# Questions on an Antibody and a Rhizobium Enzyme

## How the starting design sits

The target is a glycine/D-amino acid oxidase-like deaminating enzyme from Rhizobium, possibly only one domain of it. The binder is an antibody Fv with two chains, VH and VL, each numbered sequentially from its own first residue. Every structure and every binding outcome here is a computed estimate, not a laboratory measurement.

Target sequence: MALHLWTKPVTVEARATGGRIRIPSPDRALEYMMNEWPTLEEGQAYKEAKQAMLDAAEGNIDPESARQAFIAALEEGEVYVFDK

Starting design: VH: EVQLQESGPSLVKPSQTLSLTCSVTGDSITSYYWSWIRKFPGNKLEYMGYITNTGNTKYHPSLKSRISITRDTSKNQYYLQLNSVTTEDTATYYCARKNLDYWGQGTSVTVSS VL: DIVLTQSPATLSVTPGDSVSLSCRASQSVGRFLHWYQQKSHESPRLLIKYASRLESGIPSRFSGSGSGTDFTLSINSVETEDFGMYFCQQADDNPWTFGGGTKLEIK

Predicted complex (target, then binder):
Amino acid sequence: MALHLWTKPVTVEARATGGRIRIPSPDRALEYMMNEWPTLEEGQAYKEAKQAMLDAAEGNIDPESARQAFIAALEEGEVYVFDK
Amino acid sequence: EVQLQESGPSLVKPSQTLSLTCSVTGDSITSYYWSWIRKFPGNKLEYMGYITNTGNTKYHPSLKSRISITRDTSKNQYYLQLNSVTTEDTATYYCARKNLDYWGQGTSVTVSS
Amino acid sequence: DIVLTQSPATLSVTPGDSVSLSCRASQSVGRFLHWYQQKSHESPRLLIKYASRLESGIPSRFSGSGSGTDFTLSINSVETEDFGMYFCQQADDNPWTFGGGTKLEIK
Repeated sequence: MALHLWTKPVTVEARATGGRIRIPSPDRALEYMMNEWPTLEEGQAYKEAKQAMLDAAEGNIDPESARQAFIAALEEGEVYVFDK
Repeated sequence: EVQLQESGPSLVKPSQTLSLTCSVTGDSITSYYWSWIRKFPGNKLEYMGYITNTGNTKYHPSLKSRISITRDTSKNQYYLQLNSVTTEDTATYYCARKNLDYWGQGTSVTVSS
Repeated sequence: DIVLTQSPATLSVTPGDSVSLSCRASQSVGRFLHWYQQKSHESPRLLIKYASRLESGIPSRFSGSGSGTDFTLSINSVETEDFGMYFCQQADDNPWTFGGGTKLEIK
């Protein structure tokens, strides 16, 4: 799949290190959600967002719609988002 | 390149605790999530659980009362402890990165008197 | 738990044949379905993730398709190194589960 970048990355807290994680794309967000998700909560917004990340990475939905779905999942998980 | 290697006993008696070690090289265990999988005789695979980069765990519901996954970040190792084993726990045990892209070679464990 | 049913249980073929292996899920898993190969005395090897995304280093004769509940792994022109077990695995809902496997064997 072609690599797509969001024009405005999503920057989140890094609970394990106290720093920040810059998530610049749907592919990176999908990896983060599947393998680095900082909470064990996987509610409805999480389920919708991981599908949206896969769809956006494949060019099947609007990247900004995917970005907003990802932010909604982070808010559901109470992961702090810098600079929405 | 990430590499994983299981170690531990190949024979455990019923009612005892099975303890296995996964040694990870090529990546820090604090950079990813890590899992244990087992394969029963007859080719049935079971995803047993995982440990997060902050040390939190998620377990298969059927194992929740008996399983513990822990880690030692200074040794870059994580561990499986399965309590009160029976012959039904006889399997090949694998450690793997959570997304299952890297697997250890597997270690065969028999639970027998 | 989401049950994955693989068919056929065994598929006997001659090298050079093209084959398709089926995996069906008991409920929709979207595209969160992965395929693994396991040869005798080896650990599983990831072939395809997210139903159709070929893993790096996997030969292009492998492909995957499907979404929802019905998935297919295809091998164009089977080679002798392809014989072994094939498993599907869903990563949509906890606990993650595997199919029972399809054995690909020489005819």

VH covers the target's loop from Glu36 to Leu40 and the end of the helix before it. In CDR-H1, VH Tyr32 and Tyr33 pack on target Asn35, and Tyr33 also reaches Glu36 and Trp37. In CDR-H2, VH Tyr50 packs on target Leu40 and Thr54 on Ala16. In CDR-H3, the Lys98 side chain hydrogen-bonds to the backbone of target Met34.

VL lies over the helices. VL Phe32 and Tyr50 pack among target Leu30, Met34 and Leu54, while Arg31 and Arg53 form salt bridges with target Glu58 and Asp27. VL Asp92 pairs with target Lys50, Asn94 hydrogen-bonds to Glu42, and Trp96 packs on Met34.

Each mutant below is compared with the template, the best design so far.

## CDR-H2 and the light chain's helix-facing loops

Q: Do VH Asn53 to Asp and VL Tyr50 to Lys, made together, help or hurt?

A: They hurt, by a large predicted margin, and the template stays as it was. VH Asn53, in CDR-H2, only grazes target Ala16. VL Tyr50, in CDR-L2, lays its ring on target Leu30 and Leu54. The mutant yields no pose reliable enough to show new contacts. A likely reason is the loss of that aromatic ring over two leucines, though the pair of substitutions is not separated.

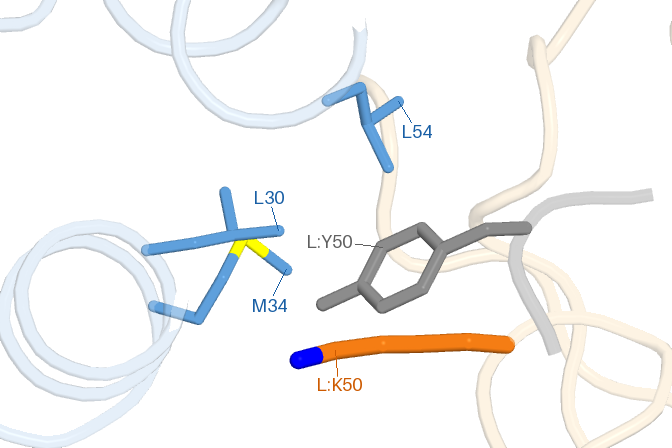
VL Tyr50 to Lys near target Leu30, Met34 and Leu54, with the old side chain in gray, the new one in orange and target residues in blue. The close-ups each come from a single predicted structure, whose polar contacts are dashed; the text goes by what most predictions agree on, which may be fewer bonds.

Q: Would VH Thr52 to Val with VL Arg31 to Gly tighten or loosen the grip on the target?

A: Tighten it, according to the prediction, and this mutant becomes the template. VH Val52, in CDR-H2, lightly touches target Trp37 and Leu40, where Thr52 touched only Leu40. VH Lys58 now packs on Leu40 too. In CDR-L1, Gly31 gives up the salt bridge with target Glu58 and keeps only light contact with Gln51 and Leu54. Perhaps nonpolar valine suits this greasy spot better than threonine, but the two substitutions were tested only together.

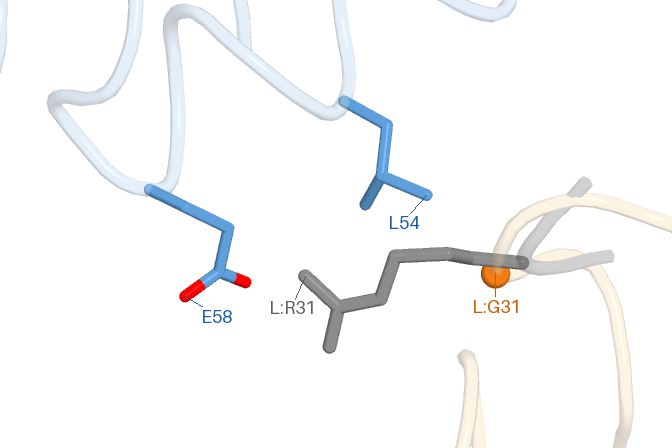
VL Arg31 to Gly near target Leu54 and Glu58.

Q: Do VH Ser31 to Asn, VL Gly31 to Arg and VL Ala91 to Ser improve binding, or are they a liability?

A: Together they are a predicted liability, so the template is unchanged. VL Arg31 packs on target Leu54 and forms salt bridges with Asp55 and Glu58. VH Asn31, in CDR-H1, gains a faint touch on Glu36, and VL Ser91, in CDR-L3, touches Met34 and Lys50 as lightly as alanine did. The one listed loss is VH Lys58 packing on Leu40. These contacts do not really explain the result.

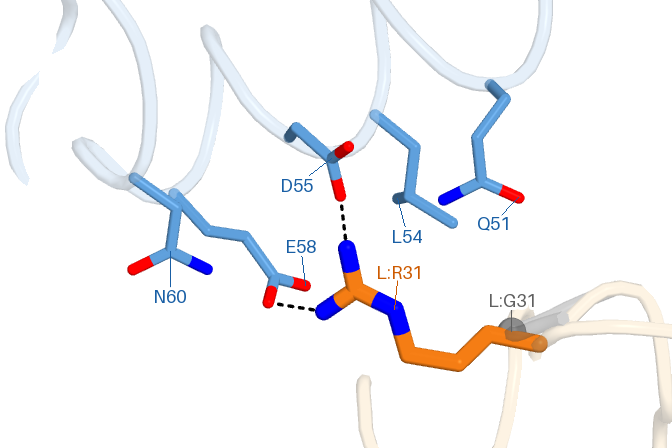
VL Gly31 to Arg near target Gln51, Leu54, Asp55, Glu58 and Asn60.

## CDR-H3 and the light chain's aromatic pair

Q: I'm sorry to bother you, but could you say whether the trio VH Tyr32 to Leu, VH Thr54 to Gln and VH Lys98 to Phe is a favourable change for binding the target?

A: No, it is predicted to be unfavourable, and the template stands. VH Lys98 loses its side-chain hydrogen bond to the backbone of target Met34; Phe98 packs on Met34 and Asn35 instead. VH Gln54 gains packing on Ala16, and Leu32 touches Asn35 as slightly as Tyr32 did. One plausible cost is the hydrogen bond, which phenylalanine's nonpolar side chain cannot make, but the trio cannot be untangled.

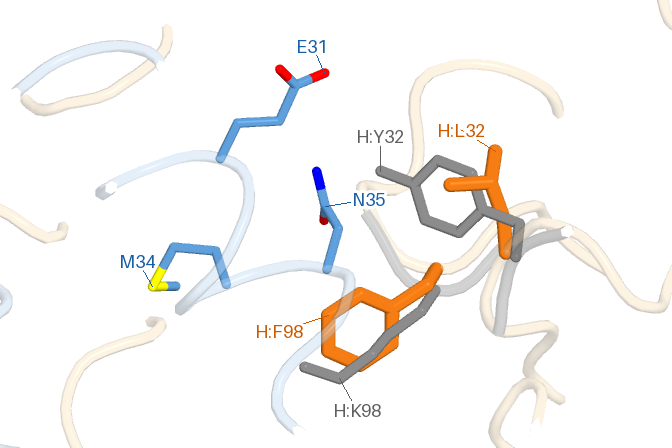
VH Lys98 to Phe and VH Tyr32 to Leu near target Glu31, Met34 and Asn35.

Q: Is the mutant with VL Gly31 to Arg, VL Phe32 to His and VL Tyr50 to Leu an improvement over the template for binding the target?

A: No, it's a large step backward in the prediction, and the template is kept. In the template, VL Phe32 packs on target Leu30, Met34, Lys50, Gln51 and Leu54, with Tyr50 beside it on Leu30 and Leu54. The mutant has no dependable pose, so the fate of these contacts is unknown. Leu50 is still nonpolar, which hints that tyrosine's ring matters as well as its greasiness, but His32 or Arg31 may share the blame.

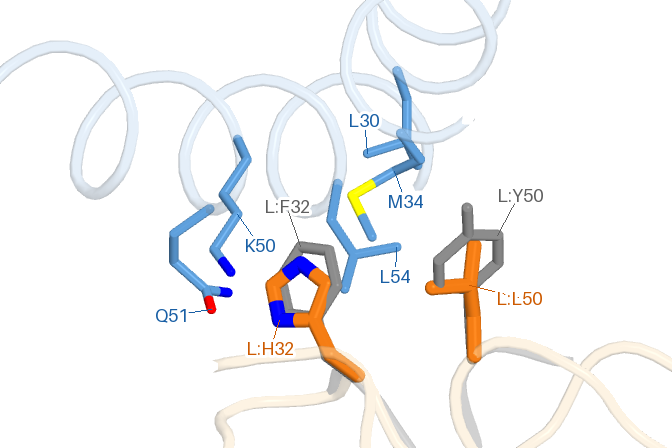
VL Phe32 to His and VL Tyr50 to Leu, laid onto the earlier design's pose, near target Leu30, Met34, Lys50, Gln51 and Leu54.

## CDR-H1 against target residues 35 to 37

Q: Suppose VH Tyr33 to Asp, VH Thr57 to Ser and VL Gly31 to Arg were present. Would this binder become a poorer binder of the target?

A: No, a much better one, by prediction, and it becomes the new template. VH Asp33 keeps packing on target Asn35 and Glu36, its side chain hydrogen-bonds to the backbone of Trp37, and its backbone bonds with that of Asn35. It gives up tyrosine's packing on Trp37. Nearby, VH Tyr50 gains a hydrogen bond to Glu42 and Val52 packs on Pro38, while Lys58 and Lys98 lose hydrogen bonds. VL Arg31 regains the salt bridge with Glu58, and VH Ser57 touches Leu40 as lightly as threonine did. A short, polar side chain may simply fit position 33 better than a bulky ring, though no single substitution can claim the gain.

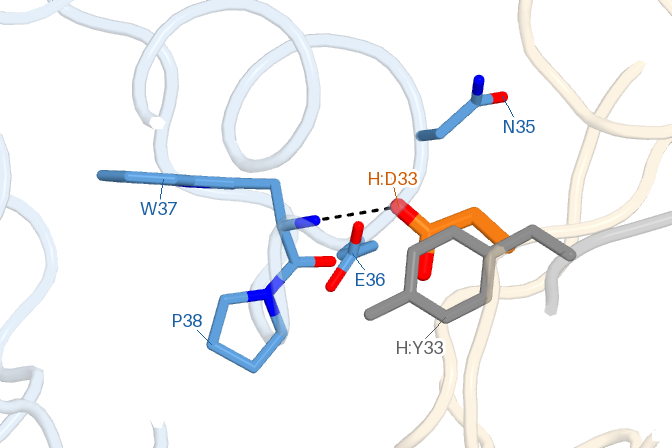
VH Tyr33 to Asp near target Asn35, Glu36, Trp37 and Pro38.

Q: Do VH Asp33 to Trp and VH Asn56 to Asp help or hurt?

A: They hurt badly in the prediction, and the template remains. Trp33 keeps the contacts of Asp33 and even adds packing on target Trp37. VH Asp56, in CDR-H2, still packs on Leu40. The losses are next door: VH Tyr50 drops its hydrogen bond to Glu42, and Val52 no longer packs on Pro38 or Thr39. Tryptophan's bulk may disturb these neighbours, although Asp56 could also contribute.

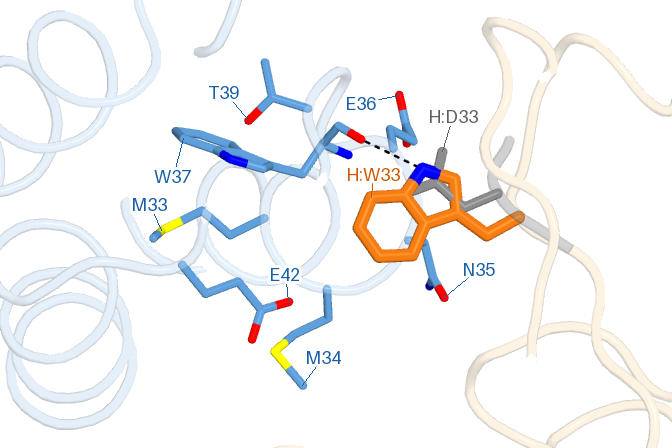
VH Asp33 to Trp near target Met33, Met34, Asn35, Glu36, Trp37, Thr39 and Glu42.

## The light-chain loops over the helices

Q: Would VL Phe32 to Val with VL Asp93 to Trp tighten or loosen the grip on the target?

A: Neither, likely; the mutant is predicted to be about level, and the template stays. Val32 keeps only light contact with target Met34, Lys50, Gln51 and Leu54. In CDR-L3, Asp93 merely brushed Lys47, whereas Trp93 packs on Gly43 and Lys47. The new aromatic packing may offset what the smaller valine gives up.

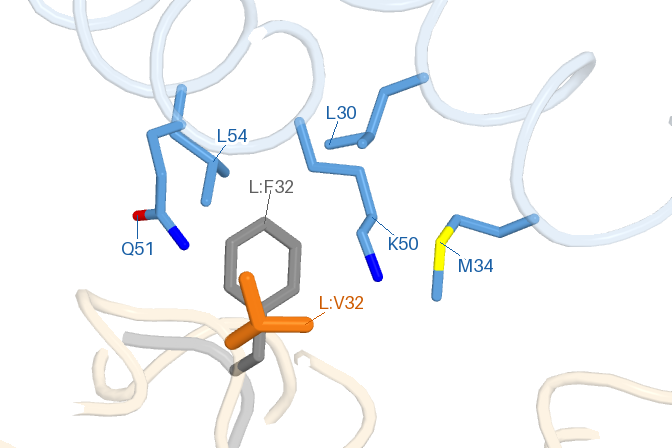
VL Phe32 to Val near target Leu30, Met34, Lys50, Gln51 and Leu54.

Q: Do VL Arg31 to His and VL Arg53 to Phe improve binding, or are they a liability?

A: Neither; the pair is predicted to be neutral, and the template is retained. Two salt bridges vanish, Arg31 with target Glu58 and Arg53, in CDR-L2, with Asp27. In return, Phe53 packs on Met1 and Glu58, and VL Tyr50 adds packing on Met34. Fresh nonpolar contact perhaps compensates for the lost charge pairs.

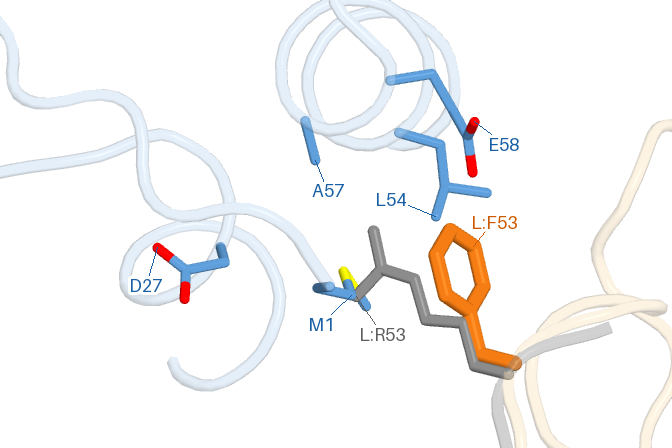
VL Arg53 to Phe near target Met1, Asp27, Leu54, Ala57 and Glu58.

Q: I'm sorry to bother you, but could you say whether VH Thr54 to Val, VL Gly30 to Arg and VL Ala91 to Gly make a favourable change for binding the target?

A: Neutral, neither favourable nor harmful, as far as the prediction goes; the template holds. VH Val54 loses the side-chain hydrogen bond to the backbone of target Pro38 but still packs on Arg15, Ala16 and Pro38. VL Arg30 bonds to the backbone of Lys47, yet sits near the like charge of Lys50. VL Gly91 keeps its backbone hydrogen bond to Lys50, as expected of a bond that needs no side chain. Gains and losses seem to balance.

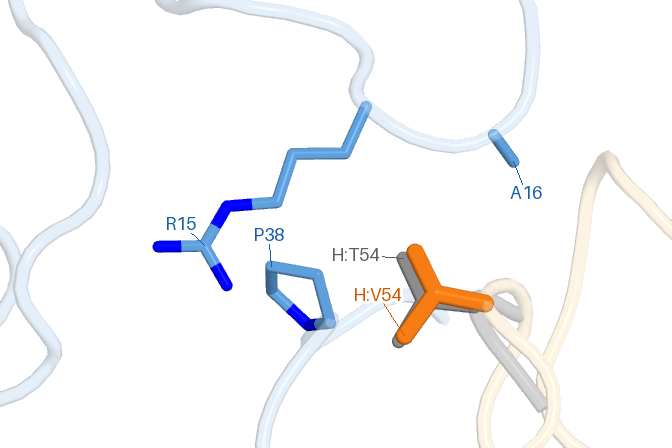
VH Thr54 to Val near target Arg15, Ala16 and Pro38.

Q: Is the mutant with VL Phe32 to Tyr, VL Tyr50 to Ser and VL Asp92 to Arg an improvement over the template for binding the target?

A: No, it's predicted to be a large step backward, and the template is untouched. No trustworthy pose emerges. In the template, Phe32 and Tyr50 pack on the helices, and Asp92, in CDR-L3, makes a backbone hydrogen bond to target Lys50. Placing positive arginine near positive Lys50 is one likely source of trouble; the loss of tyrosine's ring at position 50 is another candidate.

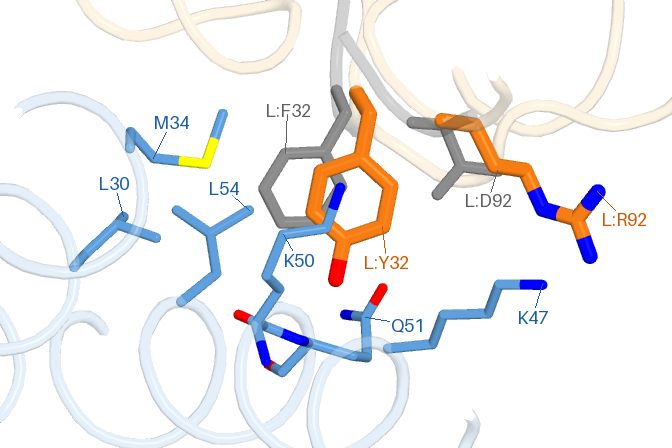
VL Phe32 to Tyr and VL Asp92 to Arg, laid onto the earlier design's pose, near target Leu30, Met34, Lys47, Lys50, Gln51 and Leu54.

## CDR-H2 beside target Pro38

Q: Suppose VH Val52 to His and VL Gly30 to Gln were present. Would this binder become a poorer binder of the target?

A: Yes, a far poorer one, by prediction, so the template carries on. His52 keeps valine's packing on target Pro38, Thr39 and Leu40, and adds hydrogen bonds to the backbone of Trp37 and Thr39. VL Gln30 gains packing on Gln51. But VH Asp33 loses its packing on Glu36 and its bond to the Trp37 backbone, and VH Tyr50 loses Glu42. The larger, polar histidine may cost more through its neighbours than it earns itself.

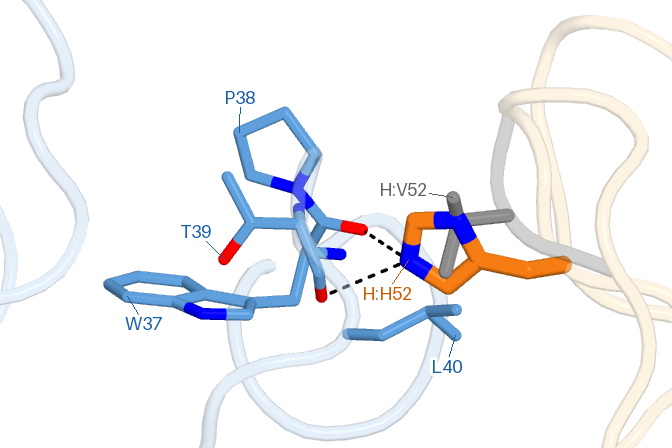
VH Val52 to His near target Trp37, Pro38, Thr39 and Leu40.

Q: Do VH Asn53 to Leu, VL Arg31 to Phe and VL Ala91 to Ile help or hurt?

A: They hurt, the prediction says, and the template is kept. VH Asn53 packs on target Ala16 and Pro38, and its side chain hydrogen-bonds to the Glu36 backbone. Leu53 packs on Glu36 and Pro38 but, being nonpolar, cannot replace that bond, a plausible part of the cost. VL Phe31 also loses the salt bridge with Glu58, while Ile91 gains packing on Met34. The three effects remain mixed.

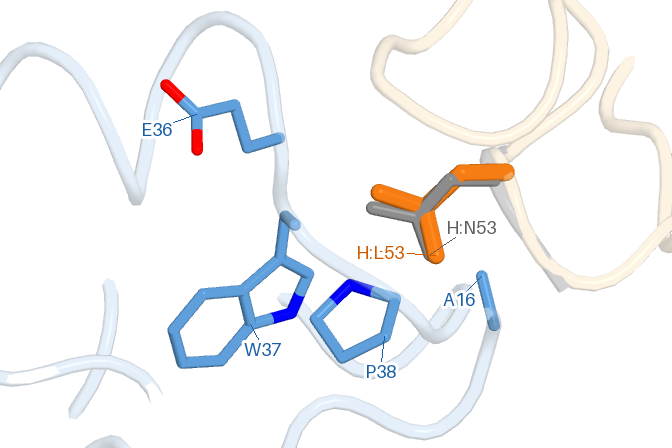
VH Asn53 to Leu near target Ala16, Glu36, Trp37 and Pro38.

## Both chains around the helix and its loop

Q: Would VL Gly30 to Ala with VL Tyr50 to Arg tighten or loosen the grip on the target?

A: Loosen it, and by a lot in the prediction; the template stays. Arg50 forms a new salt bridge with target Asp27 and still packs on Leu30, but loses Leu54. Ala30 brushes Gln51 just as glycine did. Elsewhere, VH Asp101 loses its hydrogen bond to Asn35. The added charge pair apparently does not make up for the missing aromatic ring.

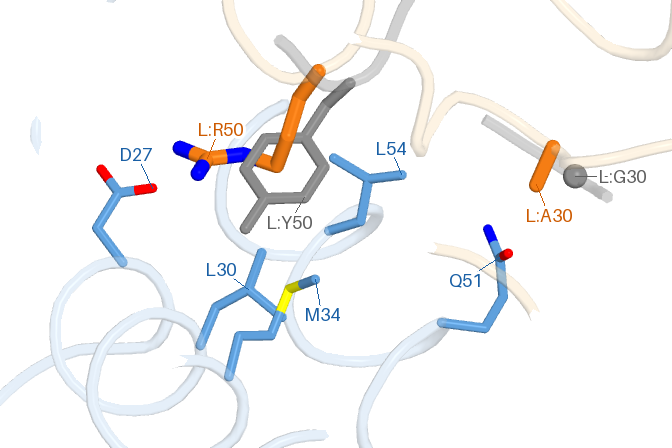
VL Tyr50 to Arg and VL Gly30 to Ala near target Asp27, Leu30, Met34, Gln51 and Leu54.

Q: Do VH Asp33 to Glu, VL Tyr50 to Asn and VL Arg53 to Lys improve binding, or are they a liability?

A: They are a serious liability in the prediction, and the template does not change. VH Glu33 keeps the negative charge and even adds contacts with target Trp37 and the Glu36 backbone. On VL, Asn50 packs only on Leu54, and Lys53 loses the salt bridge with Asp27. The small, polar Asn50 is a likely weak point, as it cannot cover the leucines as tyrosine does, but Glu33 is not cleared.

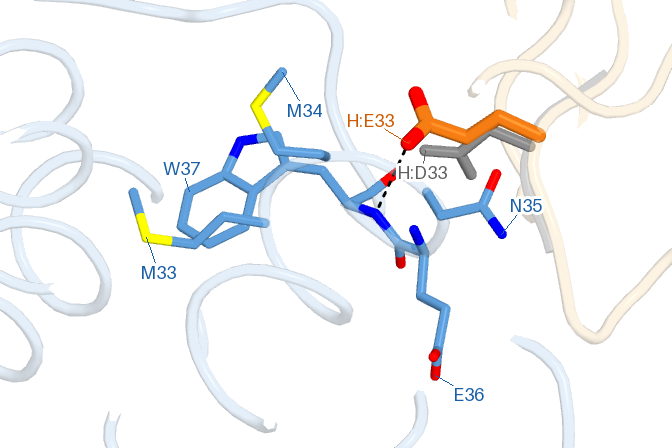
VH Asp33 to Glu near target Met33, Met34, Asn35, Glu36 and Trp37.

Q: I'm sorry to bother you, but could you say whether VH Thr30 to Asn, VH Tyr32 to Val and VL Phe32 to Trp make a favourable change for binding the target?

A: No, unfavourable by prediction, and the template stands. VL Trp32 packs on target Leu30, Lys50 and Leu54 but no longer on Met34 or Gln51, so the larger ring may fit less well. VH Asn30, in CDR-H1, gains packing on Ala16, and Val32 still packs on Glu36. VH Tyr50 loses its hydrogen bond to Glu42. Which substitution does the damage is unclear.

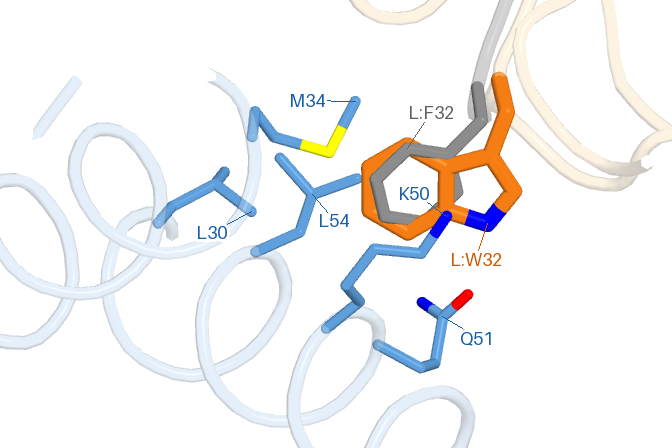
VL Phe32 to Trp near target Leu30, Met34, Lys50, Gln51 and Leu54.

Q: Is the mutant with VH Asp33 to Asn and VL Arg31 to Lys an improvement over the template for binding the target?

A: No, it's predicted to be on par, and the template is kept. VH Asn33 reproduces every contact of Asp33 with target Asn35, Glu36 and Trp37. VL Lys31 keeps the salt bridge with Glu58 but not the packing on Leu54. Asparagine is close to aspartate in size and also polar, so the negative charge at position 33 is probably not essential.

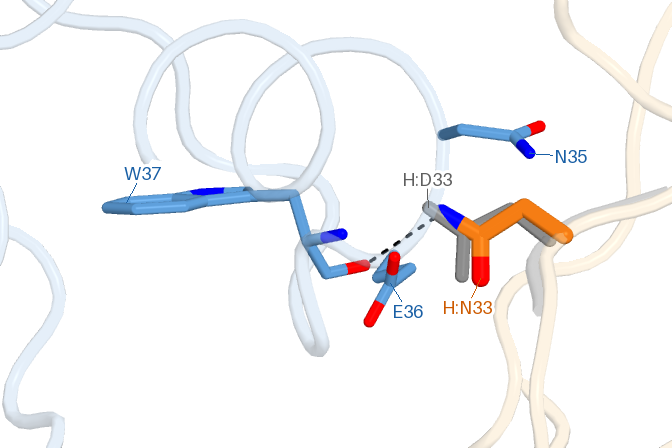
VH Asp33 to Asn near target Asn35, Glu36 and Trp37.

## What this target wants from a binder

The best design is the last template, predicted to be far better than the start. It differs by three VH substitutions: Tyr33 to Asp, Thr52 to Val and Thr57 to Ser. Its VL matches the starting chain, since Arg31 was lost and then restored.

Final design: VH: EVQLQESGPSLVKPSQTLSLTCSVTGDSITSYDWSWIRKFPGNKLEYMGYIVNTGNSKYHPSLKSRISITRDTSKNQYYLQLNSVTTEDTATYYCARKNLDYWGQGTSVTVSS VL: DIVLTQSPATLSVTPGDSVSLSCRASQSVGRFLHWYQQKSHESPRLLIKYASRLESGIPSRFSGSGSGTDFTLSINSVETEDFGMYFCQQADDNPWTFGGGTKLEIK

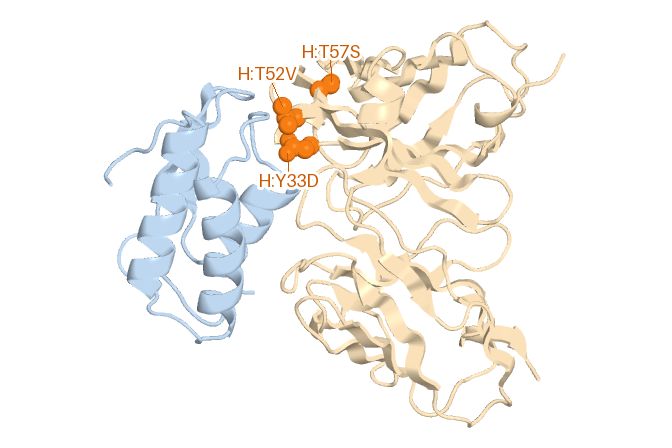
The whole final complex, with the target in pale blue, the binder in pale orange and the side chains that differ from the start as orange spheres.

The predictions favor an aromatic side chain at VL position 50, over target Leu30 and Leu54. Lys, Leu, Ser, Arg and Asn there all appear in mutants that fall far behind, though always with other substitutions. VL Phe32 is the safest choice beside it: His, Tyr and Trp appear only in losing mutants, while Val holds level alongside Trp93.

At VH position 33, facing target Asn35 to Trp37, they favor a short polar side chain. Asp and Asn come out level; Trp and Glu appear in much poorer mutants. At VH position 52, near Pro38 and Leu40, compact, nonpolar Val looks better than His. VH Asn53 and Lys98 offer useful polar contacts, and their replacements all sit in losing mutants.

The salt bridges at the edge seem more negotiable. VL Arg31 and Arg53 can both be replaced, by His and Phe, without a predicted loss. Near target Lys50, keeping VL Asp92 and avoiding positive charge at that position is the cautious choice. Above all, avoid trading the VL Tyr50 ring for a new charge, or crowding VH position 33 for the sake of extra contacts. Most substitutions were tested in company, so these remain leanings rather than rules.